The starting design was a nanobody set against the beginning of a helix and the neighbouring loops of a transport-associated protein from a Planctomycetaceae bacterium.

Target: MTIREDRVDLADEIQTALQLNPYLTRNGVRCETKQGCVTLHGEVNSFFQKQMATETLRKLRGIEEIDNQLTVNWE

Starting nanobody: QVQLQESGGGLVQAGGSLRLSCATSTHLDSDWEVAWFRQAPGKEREFVAVLLLIGDITDYANSVKNRFTISRDNAKNTVYLQMNSLKPEDTAVYYCAAQDVRRFSRGGRSIVNWGQGTQVTVSS

The predicted pose of the binder on its target:
Amino acid sequence: MTIREDRVDLADEIQTALQLNPYLTRNGVRCETKQGCVTLHGEVNSFFQKQMATETLRKLRGIEEIDNQLTVNWE
Amino acid sequence: QVQLQESGGGLVQAGGSLRLSCATSTHLDSDWEVAWFRQAPGKEREFVAVLLLIGDITDYANSVKNRFTISRDNAKNTVYLQMNSLKPEDTAVYYCAAQDVRRFSRGGRSIVNWGQGTQVTVSS
């Protein structure tokens, strides 16, 4: 059985990077990793924050695709 | 405090085009984003399009991609929504909204400036 392998610590590394970004520190952003594809879920409060989540992940190694499914709540 | 005023709504036949305008009471610098939302009767307000002024980055709801274009005219303090190939399901009140992306409150909320809306009606 050969399946695409994500690093054991990839999801933790992603979550840490998102938590350290000062534009994202109080948002409930979650990530899901499958075979180097990262899907972002949750809510942010601006499209700038949504874009910053993608840019934060572009800095990391081992990510082949980013599917940003964050919703923006304009309240 | 920024005030927003929509205009350009009206009645149009399916397949037609309209351009909505969102005039802002003051110049918006690169710290801002401006978006269009719409609300049909009995439905929740939904996102249509956004323009991030830093880098002029745009994004669209899937239902309007390749038919709608958001843009701005810096000299006129106005953001536009060009709507082409209109469908009856595009019928709604269209609102523009703006927020300063660096003035978030604790808890991730921001102060959003909303316009009063302009009606778009697409007849079949």
């Amino acid at each position: 059985m050969t399946i695409r392998e994500d690093r054991v610590d990839l999801a933790d590394e992603i979550q840490t990077a998102l938590q350290l970004n000062p534009y994202l520190t109080r948002n409930g952003v979650r990530c899901e990793t499958k075979q180097g594809c990262v899907t972002l879920h949750g809510e942010v409060n601006s499209f700038f924050q949504k874009q910053m989540a993608t840019e934060t992940l572009r800095k990391l190694r081992g990510i082949e695709e980013i599917d940003n499914q964050l919703t923006v709540n304009w309240e | 405090q920024v005030q927003l005023q929509e205009s350009g709504g009206g009645l149009v036949q399916a397949g037609g085009s309209l351009r909505l305008s969102c005039a802002t009471s003051t110049h918006l610098d690169s710290d801002w984003e401006v978006a269009w939302f719409r609300q049909a009767p009995g439905k929740e307000r939904e996102f249509v399009a956004v323009l991030l002024l830093i880098g002029d980055i745009t994004d669209y709801a899937n239902s309007v991609k390749n038919r709608f274009t958001i843009s701005r005219d810096n000299a006129k303090n106005t953001v536009y929504l060009q709507m082409n190939s209109l469908k009856p399901e595009d019928t709604a009140v269209y609102y523009c909204a703006a927020q300063d992306v660096r003035r978030f409150s604790r808890g991730g909320r921001s102060i959003v400036n909303w316009g009063q809306g302009t009606q778009v009606t697409v007849s079949s």

All structures and binding effects here were computed, not measured, and may be mistaken. Numbering is sequential along each chain, not by an antibody scheme.

Target Trp74 lay against binder Ala35, Phe37, Ala97, Gln99, Val112 and Trp114, while target Phe47 met the binder's own Phe47, Val50 and Leu52. Binder Glu33 touched both target aromatics and hydrogen-bonded to the backbone of target Phe47 and Phe48. CDR3 covered target Asn45, Ser46, Phe48 and Gln49.

## Positions 33 and 99

Changing glutamate 33 to tryptophan in CDR1 and glutamine 99 to leucine in CDR3 was flagged for a large predicted affinity loss. Both original side chains had hydrogen-bonded to target backbone, Gln99 at Asn45. The mutant could not be placed reliably, so its contacts were unknown.

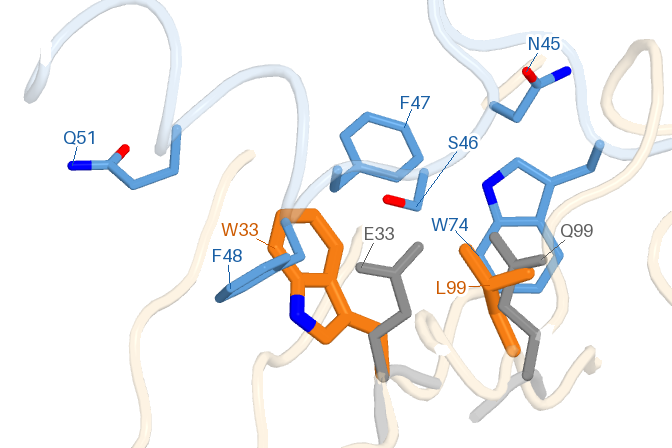
Glutamate 33 to tryptophan and glutamine 99 to leucine on the earlier pose, with old side chains gray, new ones orange and target residues, including Asn45, Phe47 and Trp74, blue. Each close-up shows one of several predicted models, with close polar atoms joined by dashes; some don't hold up in repeat predictions, and the text doesn't count them.

## Positions 99 and 104

With glutamine 99 to leucine and phenylalanine 104 to alanine, both in CDR3, predicted binding held about steady. Leu99 gave up the bond to target Asn45 but lay against Ser46 and Trp74. Ala104 touched target Asn45 and bonded through its backbone to Gln49, while binder Glu33 gained a bond to Trp74. These gains may have offset the losses, and neither substitution was kept.

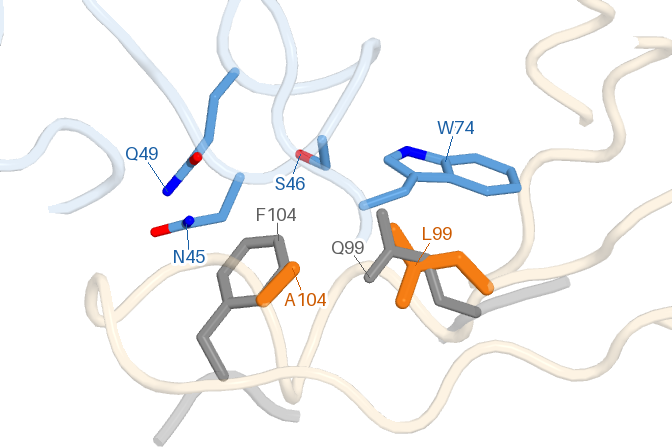
Glutamine 99 to leucine and phenylalanine 104 to alanine beside target Asn45, Ser46, Gln49 and Trp74.

## Positions 33 and 110

Modeling suggested that, upon changing glutamate 33 to leucine and serine 110 to threonine, the binder lost much of its affinity. No dependable pose emerged. Ser110 in CDR3 had only grazed target Asn45 and Glu75, so I suspected Leu33, whose side chain cannot accept hydrogen bonds.

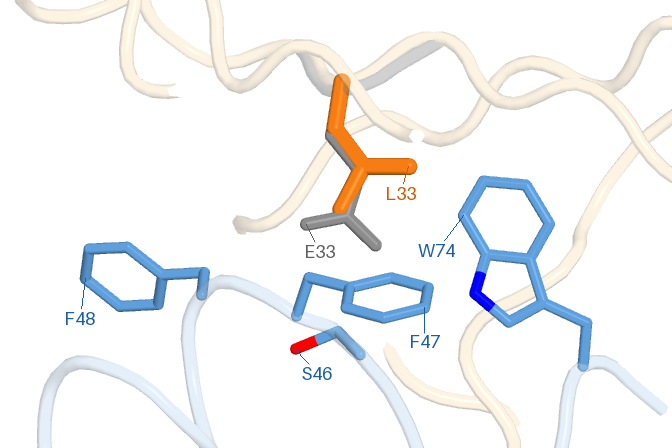
Glutamate 33 to leucine on the earlier pose, near target Ser46, Phe47, Phe48 and Trp74.

## Positions 33 and 35

Substituting glutamate 33 to threonine and alanine 35 to glutamate was predicted to give the target a far looser partner. The pose was uncertain. Threonine was probably too short to reach the target helix, and Glu35 would have put a charge where a CDR1 methyl group had met target Trp74.

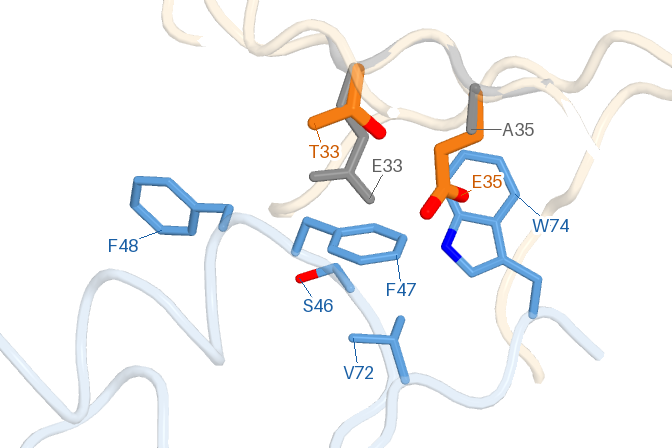
Glutamate 33 to threonine and alanine 35 to glutamate on the earlier pose, near target Phe47, Val72 and Trp74.

## Position 104

Predicted binding with phenylalanine 104 to tyrosine roughly held. The ring still met target Gln49 but no longer Ser46, and the added hydroxyl found no hydrogen-bond partner on the target. The starting nanobody remained the best design so far.

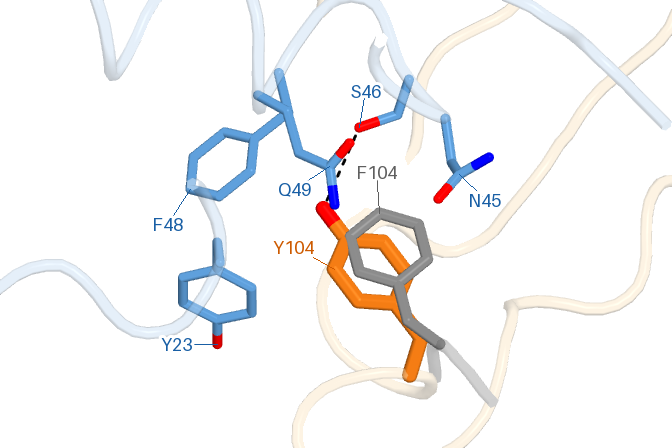
Phenylalanine 104 to tyrosine near target Tyr23, Ser46 and Gln49.

## Positions 33 and 104

For the mutant carrying glutamate 33 to tryptophan and phenylalanine 104 to histidine, computed affinity fell sharply. No trustworthy complex was obtained. Position 104 had already tolerated alanine and tyrosine, so the likelier cause was a bulky indole replacing the carboxylate at the target helix.

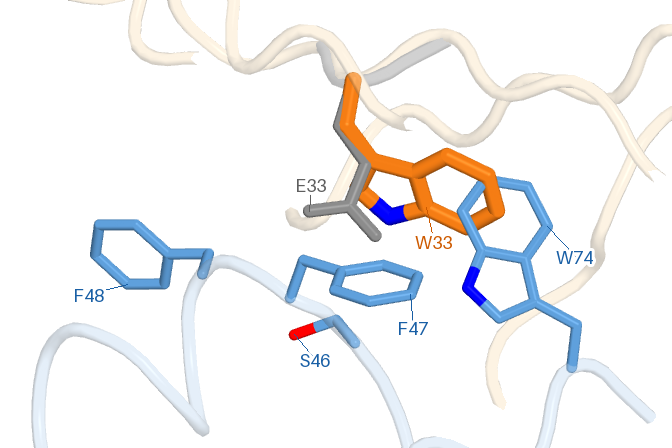
Glutamate 33 to tryptophan on the earlier pose, beside target Ser46, Phe47, Phe48 and Trp74.

## Positions 33 and 108

Glutamate 33 to leucine with glycine 108 to threonine was flagged for a steep predicted drop in affinity. The binder had no convincing placement. The backbone of Gly108 in CDR3 had bonded to target Asn45, and a branched residue might have distorted that loop, but losing Glu33 was again the common thread.

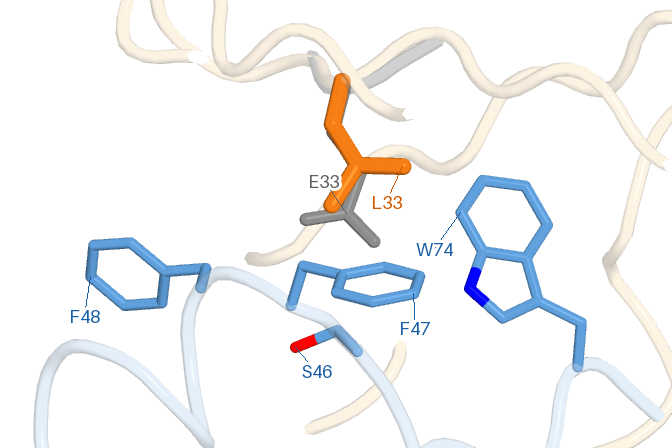
Glutamate 33 to leucine overlaid on the earlier pose, with target Phe47, Phe48 and Trp74.

## Positions 52 and 107

With leucine 52 to isoleucine in CDR2 and glycine 107 to isoleucine in CDR3, modeled binding was essentially unchanged. Ile52 reached target Phe48 and Gln51 as well as Phe47, while position 107 lost a glancing contact with target Arg26. Binder Glu33 and Ser110 gained bonds to target Trp74 and the Asn45 backbone, respectively. The extra contacts brought no evident benefit, and the pair was dropped.

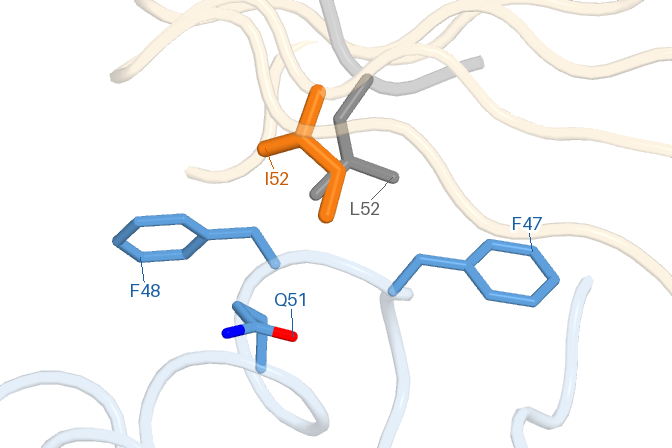
Leucine 52 to isoleucine beside target Phe47, Phe48 and Gln51.

## Positions 35 and 52

Modeling suggested that changing alanine 35 to tyrosine and leucine 52 to phenylalanine cost the binder a great deal of affinity. The smaller originals had already touched target Trp74 and Phe47, respectively. The new rings may have crowded those residues, though there was no reliable pose to show it.

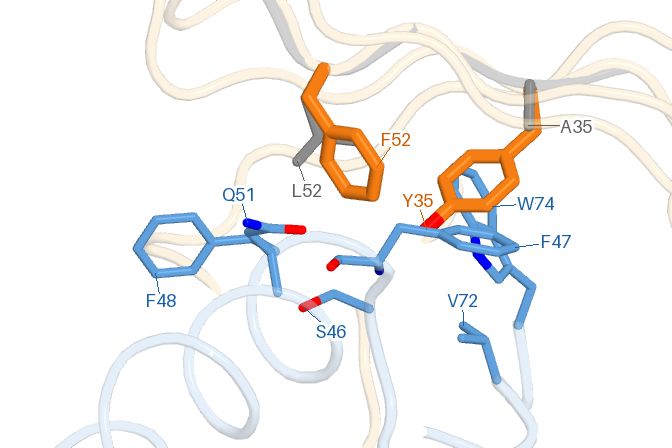
Alanine 35 to tyrosine and leucine 52 to phenylalanine on the earlier pose, near target Phe47, Phe48 and Trp74.

## Position 105

Changing serine 105 to glycine in CDR3 was predicted to give the target a tighter partner. Serine had made no lasting contact and glycine only brushed target Tyr23, so direct contacts hardly explained the gain. Glycine may have allowed a more favorable loop conformation. This mutant became the best design so far.

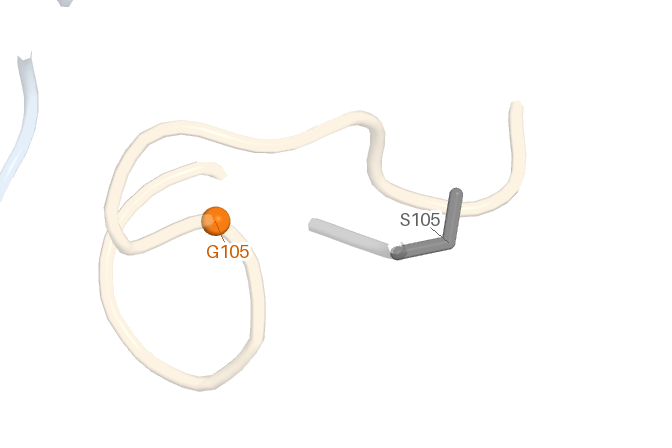
Serine 105 to glycine, with the old binder laid onto the new pose and no target residue near enough to draw.

## Positions 97 and 101

Predicted binding with alanine 97 to glutamate and valine 101 to methionine worsened greatly against the Gly105 design. These CDR3 residues had met target Trp74 and Phe48, respectively, and the mutant's pose was unresolved. Burying a charge beside Trp74 seemed costly, but the longer methionine could also have contributed.

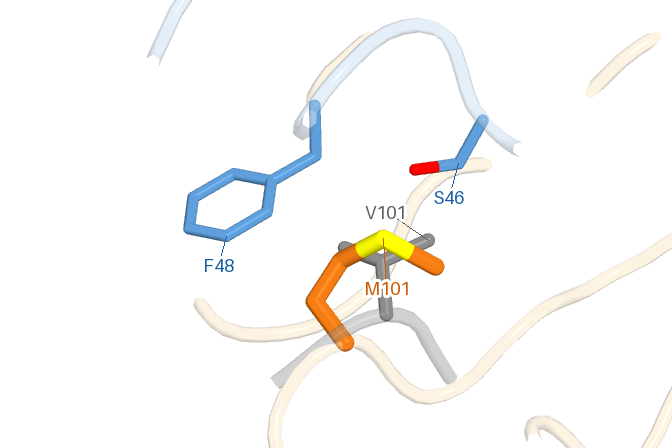
Valine 101 to methionine near target Ser46 and Phe48.

## Positions 58 and 59

For the CDR2 mutant with threonine 58 to serine and aspartate 59 to valine, computed affinity fell relative to the best design so far. Target Phe47 lost its contacts with binder Asp59 and Ile57 and a faint one with Thr58. Binder Phe47 and Ile54 picked up target Phe47 and Phe48, respectively, apparently without making up the difference.

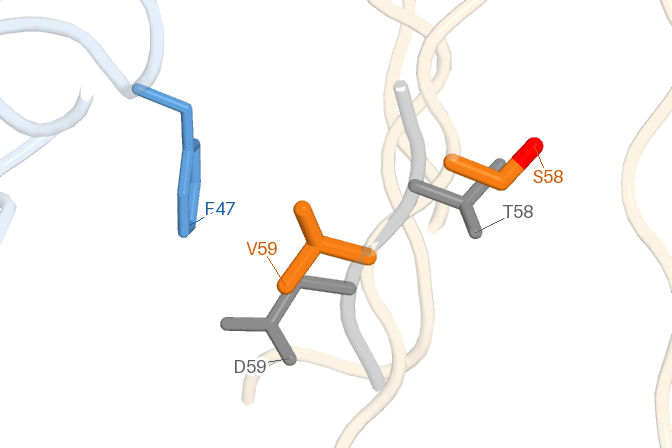
Threonine 58 to serine and aspartate 59 to valine near target Phe47.

## Positions 104 and 106

Phenylalanine 104 to tryptophan with arginine 106 to tyrosine was flagged for a predicted affinity gain. In the Gly105 design, neither old residue had engaged the target consistently. Trp104 now spread across target Arg26, Asn45 and Gln49, and Tyr106 rested on target Pro22, their backbones sharing a hydrogen bond. Broad rings suit such loop surfaces, proline especially. Both substitutions were carried forward.

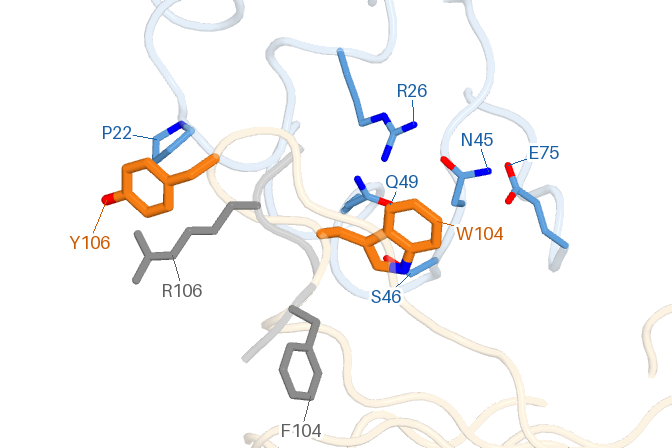
Phenylalanine 104 to tryptophan and arginine 106 to tyrosine, with the old binder on the new pose, near target Pro22, Arg26, Asn45 and Gln49.

## Positions 52 and 99

With leucine 52 to isoleucine and glutamine 99 to asparagine, predicted binding weakened. Both positions kept their partners, but the pose shifted. Despite new contacts elsewhere, binder Ile57 and Asp59 left target Phe47, and Tyr106 lost its bond to target Pro22. Perhaps the shorter asparagine pulled the binder over to reach target Asn45, although its effect was not isolated. Neither substitution was kept.

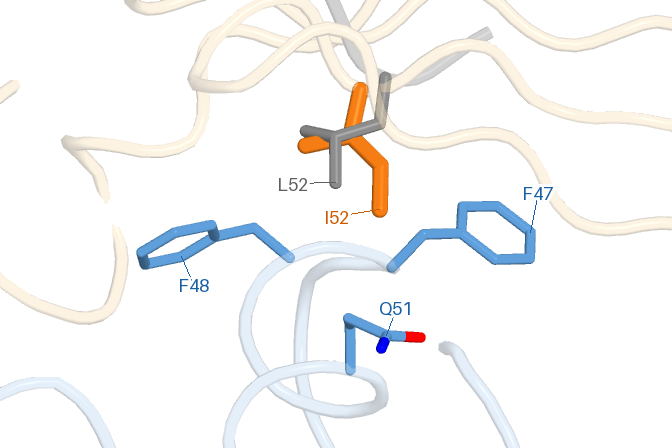
Leucine 52 to isoleucine with target Phe47, Phe48 and Gln51.

## Position 102

Modeling suggested that, upon changing arginine 102 to phenylalanine in CDR3, the binder gained affinity. Arginine had only skimmed target Tyr23, whereas phenylalanine settled against target Phe48, and binder Val101 gained contact with target Ser46. A nonpolar ring probably covered Phe48 better than a flexible, charged chain could. This became the best design so far.

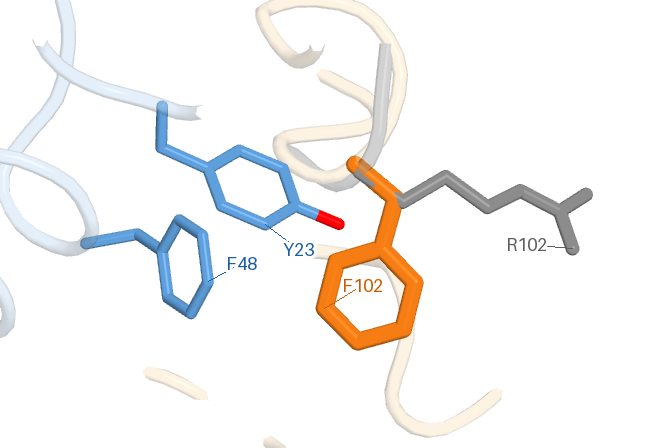
Arginine 102 to phenylalanine near target Tyr23 and Phe48.

## Position 104 revisited

Returning tryptophan 104 to phenylalanine was predicted to leave the target with a looser partner. Phenylalanine still touched target Asn45 and Gln49 and added Ser46, which binder Val101 lost. That exchange did not clearly explain the decline, though the larger indole may have fitted the surface more fully. Trp104 stayed, now with evidence of a contribution of its own.

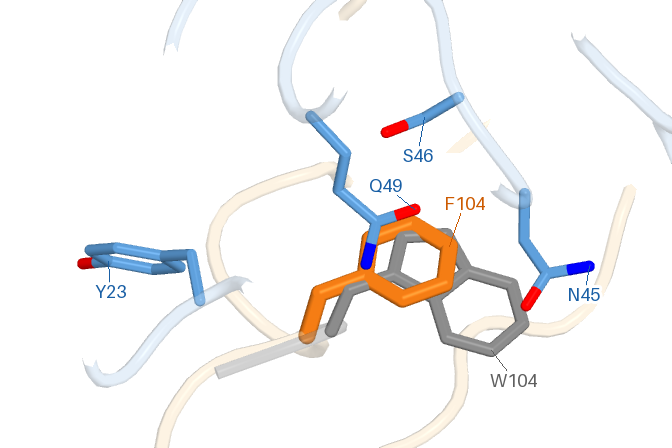
Tryptophan 104 to phenylalanine beside target Tyr23, Asn45, Ser46 and Gln49.

## What the predictions favored

The best design overall: QVQLQESGGGLVQAGGSLRLSCATSTHLDSDWEVAWFRQAPGKEREFVAVLLLIGDITDYANSVKNRFTISRDNAKNTVYLQMNSLKPEDTAVYYCAAQDVFRWGYGGRSIVNWGQGTQVTVSS

It combined arginine 102 to phenylalanine, phenylalanine 104 to tryptophan, serine 105 to glycine and arginine 106 to tyrosine. Its predicted binding was far better than the starting design's, with moderate confidence in the modeled interface.

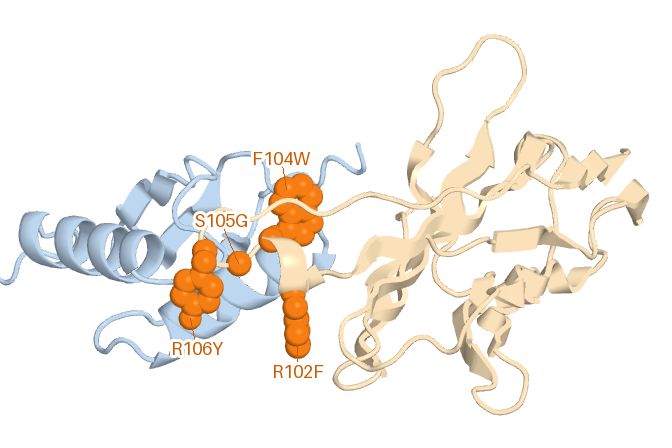
The final complex, with the target pale blue, the binder pale orange and side chains that differ from the start as orange spheres.

The predictions favored keeping binder Glu33, whose carboxylate probably capped the exposed backbone amides at the start of the target helix. Every mutant lacking it fared far worse, although each carried a second substitution. Around target Trp74, they favored a nonpolar lining of binder Ala35, Phe37, Val50, Ala97 and Val112. Target Phe47 was held by binder Val50, Leu52, Ile57 and Asp59, and Gln99 bonded to target Asn45, though leucine was tolerated at 99 in one pairing.

The gains all came from CDR3: phenylalanine at 102 against target Phe48, tryptophan at 104 over Asn45 and Gln49, and glycine at 105. Tyrosine at 106 reached target Pro22 but was never tested alone. Judging from the paired substitutions, the things to avoid were replacing Glu33, putting charge or bulk at 35 or charge at 97, and drawing CDR2 away from target Phe47.